Interviewer: What surface does this 78-residue minibinder cover on its target, Shewanella NADH-quinone oxidoreductase subunit E?

Target: MANRPQQAIPIALVETDASGLSEKEQHGIDALISHSPQLAGITIDALKLIQAERGWISDASLNALSIYTNIPVADLDSVATFYNLIFRQPVGTIVLHPCDGISCDLMGAEHIRQCLSHHLNINAGETTADNHFTLIPLPCLGACDKAPVMIANKQLFENMTETEIPELIRALGEVNK

Starting binder: SDLWDRILRLNDKAEEALDDPDAFEEVEREEHELLQEFLRRLENGDDDDDDLEFGFDFFLPMMAEAHAMYKARMRARS

Designer: It covers a helical patch around target Lys48, Leu49 and Ala52, plus strands and loops around target Leu141, Ile151 and Lys154. The binder's first helix meets the former, its second meets the latter, and its third spans both. Every structure and effect on binding here is computed, not measured.

Interviewer: For the candidate with F54R and L60D, which way does binding move?

Designer: Sharply downward, in the prediction. On the binder's third helix, Phe54 lies against target Lys24, Leu49, Ala52 and Glu53, and Leu60 against target Ile151. The candidate has no reliable placement, plausibly because charges replace side chains that bury nonpolar surface.

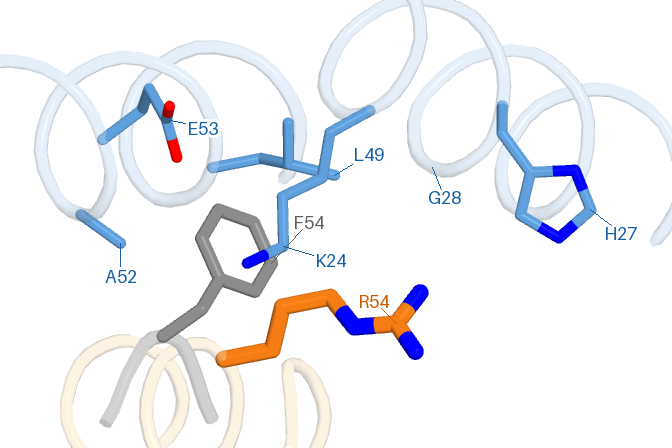
F54R laid onto the earlier pose, old side chain gray and new orange, with target residues including Leu49 and Ala52 in blue. These views use one predicted model apiece and draw its polar contacts as dashes; a bond that most other predictions lack is treated as absent in the text.

Interviewer: Could F56Y with F58K cost the binder some grip?

Designer: Yes, the predicted grip loosens greatly. Binder Phe56 rests on target Ile151 and Lys154, and binder Phe58 on target Lys48 and Leu49. No convincing complex forms afterward. A lysine beside target Lys48 may be repelled, though neither edit is isolated.

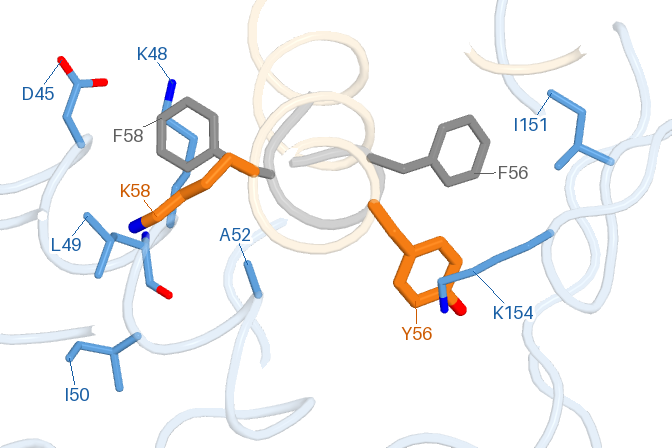
F56Y and F58K overlaid on the earlier pose, with target Lys48, Leu49, Ile151 and Lys154.

Interviewer: True or false: L42E, E53D, F56V and A64F make a weaker binder.

Designer: True, it is predicted to be far weaker. Binder Glu53, Phe56 and, faintly, Leu42 meet target Lys154, while binder Ala64 grazes target Leu85 and Leu138. The placement becomes uncertain. Shrinking Phe56 may remove packing, and enlarging Ala64 may crowd the interface.

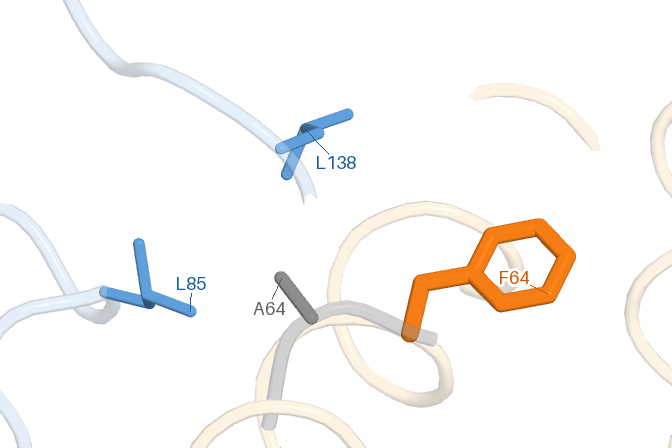
A64F overlaid on the earlier pose, near target Leu85 and Leu138.

Interviewer: Any binding benefit from H67I?

Designer: None, it is a large predicted liability. His67, on the binder's third helix, has no lasting target contact, yet with isoleucine there the binder finds no dependable position. The contacts don't explain this.

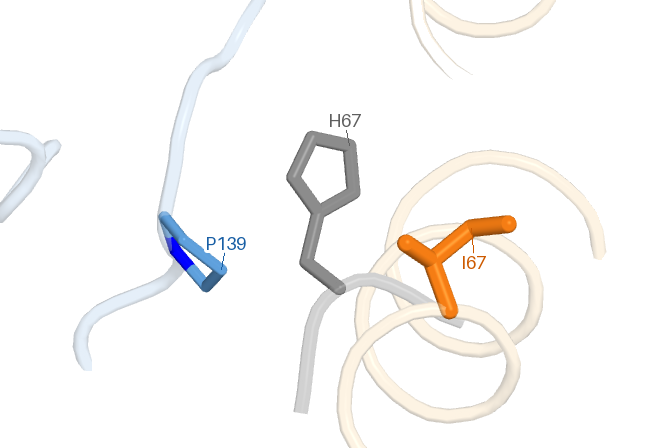
H67I beside target Pro139.

Interviewer: Does L39I reduce affinity?

Designer: No, predicted affinity stays about the same. Leu39, on the binder's second helix, touches target Leu156, while isoleucine touches neighboring Gln155 instead. A similar nonpolar side chain seems tolerated, but the working design keeps leucine.

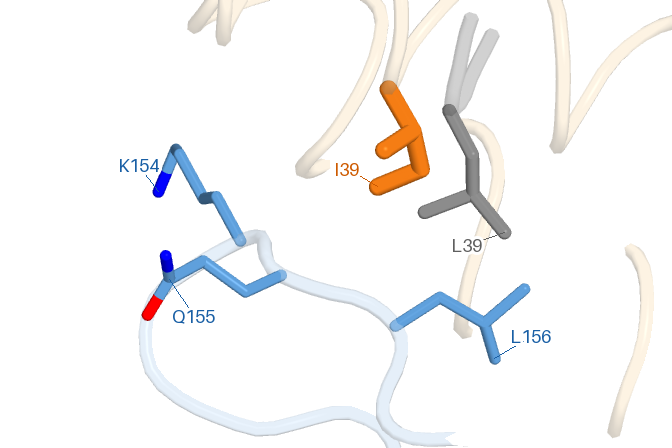
L39I with target Lys154, Gln155 and Leu156.

Interviewer: Do D5E and P61L tighten or loosen the modelled complex?

Designer: They tighten it, and both enter the working design. Binder position 5 makes no steady contact either way. In the third helix, Pro61 only brushes target Lys48 and Leu85, whereas leucine settles against target Lys48 and Gln51. Binder Met62 also reaches Lys48, although binder Glu65 approaches the like-charged target Asp45. Replacing proline may steady the helix and add packing, but the gain belongs to the pair.

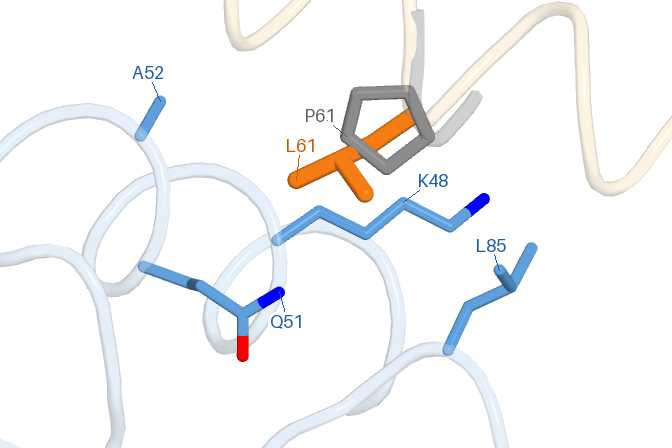
P61L with target Lys48, Gln51 and Leu85.

Interviewer: In which direction do D51E and E53F take binding?

Designer: Downward: predicted binding deteriorates. Asp51, early in the binder's third helix, forms a salt bridge with target Lys24 that the longer glutamate loses. Binder position 53 still touches target Lys154 as phenylalanine, but without a complementary charge. Binder Met62 also leaves target Lys48. Poorer charge pairing is a possible cause.

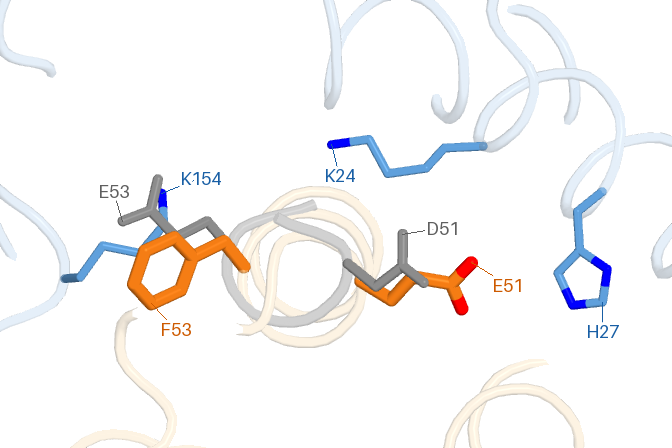
D51E and E53F with target Lys24, His27 and Lys154.

Interviewer: Could W4M cost the binder some of its hold?

Designer: No, the predicted hold tightens, and Met4 joins the working design. On the first helix, Trp4 leans on target Gly28 and Leu49, while methionine only skims target Gly28 and Ala31. Binder Leu8 gains contact with target Leu32, so the slimmer side chain may let the helix seat better.

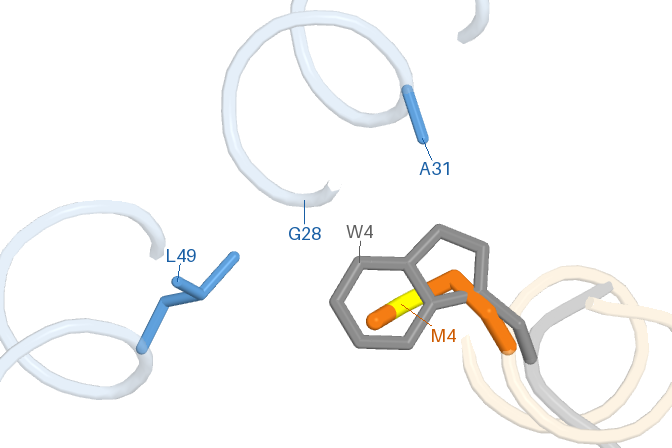
W4M with target Gly28, Ala31 and Leu49.

Interviewer: True or false: D49E with D57R weakens binding.

Designer: True, predicted binding becomes much weaker. Binder Asp57 touches target Ala52 and forms a salt bridge with target Lys154. Arginine keeps the Ala52 contact and hydrogen-bonds to its backbone, while the bridge passes to Glu49 in a binder loop. The binder shifts, its Leu39 leaving target Gln155 and its Phe56 leaving Lys154. That lost packing may outweigh the new bonds.

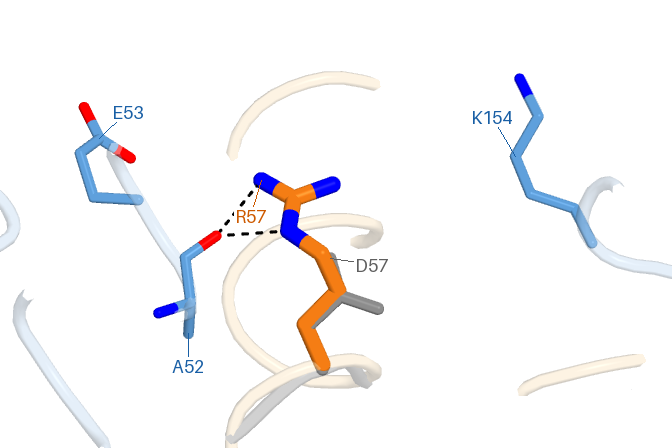
D57R with target Ala52, Glu53 and Lys154.

Interviewer: Any benefit from L8F, E30D, F58Y and A64M together?

Designer: None, the set is a predicted liability. Binder Phe8 adds target Ala31 to leucine's partners, Leu32 and His35. Binder Tyr58 keeps target Lys48 and Leu49, position 30 stays out of contact, and position 64 trades target Pro139 for Ile136. Despite some new packing elsewhere, binder His32 loses its hydrogen bond to the target Gly142 backbone, and binder Met62 and Glu65 lose packing on target Asp45 and Lys48, respectively. No single edit can be blamed.

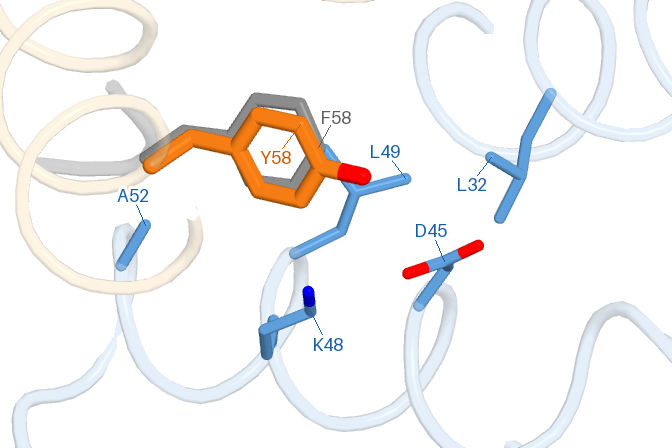
F58Y with target Asp45, Lys48 and Leu49.

Interviewer: Do N11H and L42F reduce affinity?

Designer: Yes, they reduce predicted affinity. Binder Asn11 has no steady partner at this stage, and histidine merely grazes target Lys48. Binder position 42 meets target Lys154 with either side chain, but that lysine changes partners, leaving binder Phe56 and Asp57 for salt bridges with binder Asp47 and Glu53. The exchange may be unfavorable.

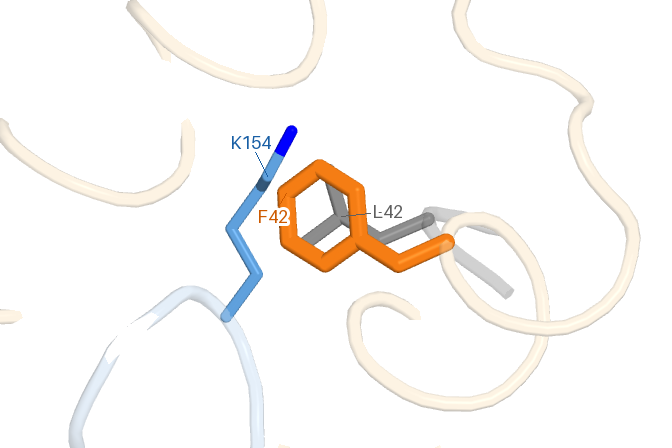
L42F beside target Lys154.

Interviewer: Do L8S and L60Y tighten or loosen the complex?

Designer: They loosen the modelled complex severely. Binder Leu8 covers target Leu32 and His35, and binder Leu60 covers target Ile151. Afterward, no trustworthy arrangement emerges. Serine probably gives up nonpolar packing, and tyrosine may be too bulky or polar for its site.

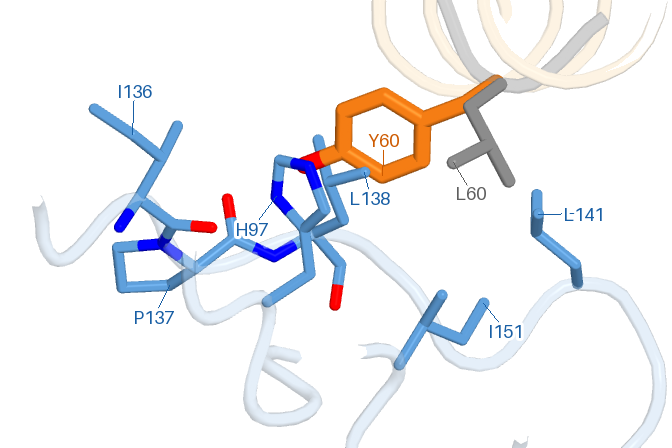
L60Y overlaid on the earlier pose, near target Leu138, Leu141 and Ile151.

Interviewer: Which way does binding go with L8F, G55L, D57R and F58Y?

Designer: Upward: predicted binding improves, and the working design takes all four. Binder Phe8 again adds target Ala31 to Leu32 and His35. Binder Arg57 exchanges the salt bridge with target Lys154 for a hydrogen bond to the target Ala52 backbone, and binder Tyr58 retains target Lys48 and Leu49. Binder Asn11 and His32 gain hydrogen bonds to target Asp45 and the Leu141 backbone, respectively, while binder Leu39 and Met62 lose some packing.

Binder position 55 has no steady contact before or after, though leucine favors a helix more than glycine does. The other three edits each appear in earlier losing candidates, so their effect seems to depend on what accompanies them.

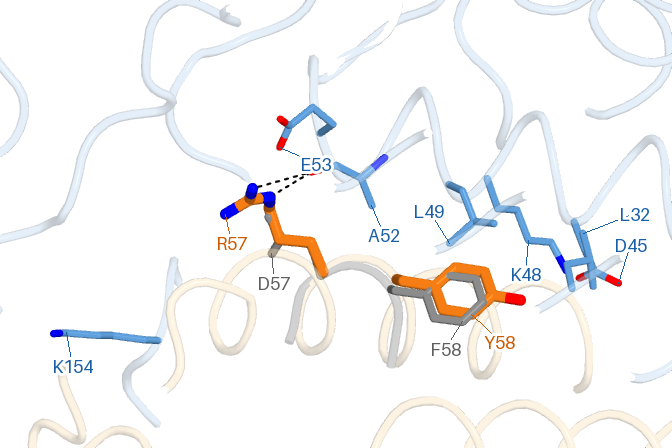
F58Y and D57R with target Lys48, Leu49, Ala52 and Lys154.

Interviewer: Could D49E with M62D cost some grip?

Designer: Yes, the predicted grip loosens drastically. Binder Asp49 has no stable partner, and binder Met62 lightly touches target Lys48. The candidate lacks a credible bound position. Aspartate at 62 might weaken the third helix or resist burial, but the loop edit could also be responsible.

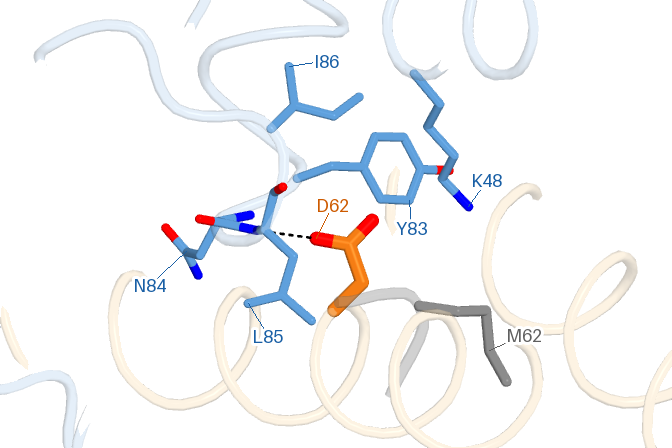
M62D with target Lys48, Tyr83 and Leu85.

Interviewer: True or false: Y58D makes a weaker binder.

Designer: True, far weaker in the prediction. Binder Tyr58 lies across target Lys48 and Leu49, and with aspartate the complex is no longer well defined. Since phenylalanine and tyrosine both make these contacts, the site appears to want a ring against leucine and the carbon stretch of lysine, more than an opposite charge.

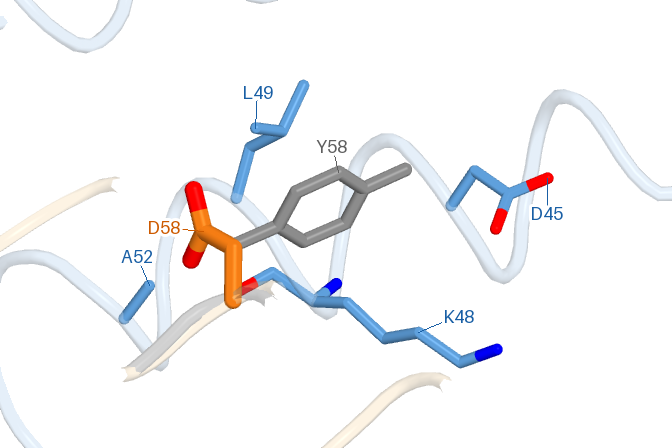
Y58D overlaid on the earlier pose, with target Asp45, Lys48 and Leu49.

Interviewer: Any benefit from D49E alone?

Designer: None, it is a major predicted liability. The binder's loop aspartate has no persistent target contact, and glutamate just reaches target Lys154, which hardly explains such a loss. It does suggest that D49E could account for much of the damage in the earlier pairs containing it.

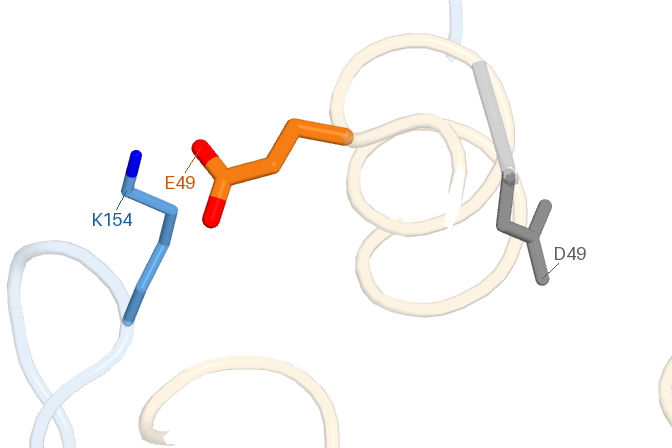
D49E near target Lys154, with the old binder laid onto the new pose.

Interviewer: Do R57H and L61F reduce affinity?

Designer: Yes, predicted affinity falls steeply. Binder His57 preserves arginine's packing and backbone hydrogen bond with target Ala52. At binder position 61, phenylalanine keeps target Gln51 but trades Lys48 for Ala52, and binder Leu42 loses target Lys154. The ring may fit less well than leucine, though these modest changes explain the drop only partly.

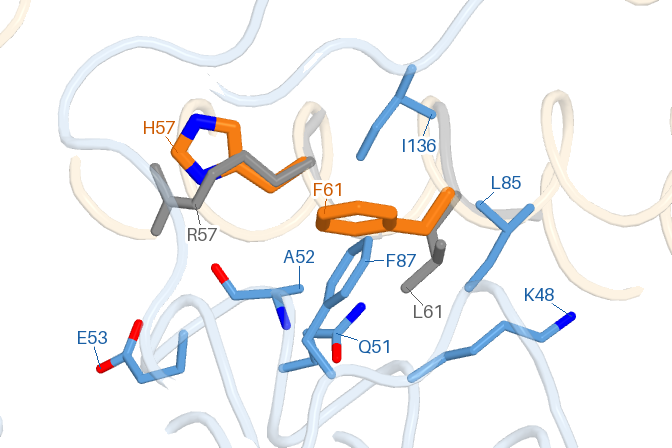
R57H and L61F with target Lys48, Gln51 and Ala52.

Interviewer: Which design comes out best overall?

Designer: The one carrying W4M, D5E, L8F, G55L, D57R, F58Y and P61L. It is predicted to bind far better than the start, with a confidently modelled interface.

Final binder: SDLMERIFRLNDKAEEALDDPDAFEEVEREEHELLQEFLRRLENGDDDDDDLEFLFRYFLLMMAEAHAMYKARMRARS

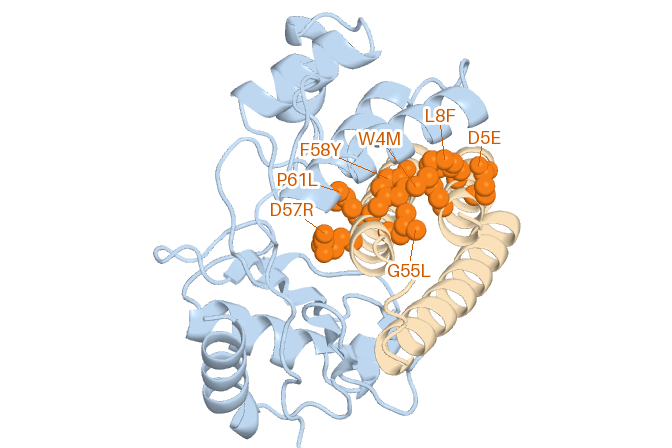
The whole final complex, target pale blue and binder pale orange, with side chains that differ from the start as orange spheres.

Interviewer: What does this target want from a binder?

Designer: The predictions favor a largely nonpolar third helix spanning both patches. On the helical patch, that means an aromatic at binder position 54 against target Leu49 and Ala52, another at 58 against target Lys48 and Leu49, and leucine at 61 against target Lys48 and Gln51. Binder Met4 and Phe8 extend the coverage from target His27 to His35. On the other patch, binder Leu35, Phe56 and Leu60 gather around target Ile151, and binder position 39 accepts leucine or isoleucine.

Polar contacts complete the favored interface. Binder Asn11 and Asp12 hydrogen-bond to target Asp45 and His35, binder His32 and Arg57 bond to the target backbone, and binder Glu65 and Lys71 form salt bridges with target Lys48 and Asp100.

The predictions disfavor charges in place of the binder's nonpolar anchors, most clearly at 58 and, from combined edits, at 54 and 60. They also disfavor D49E and H67I, so a binder residue without a steady target contact is not necessarily free to change.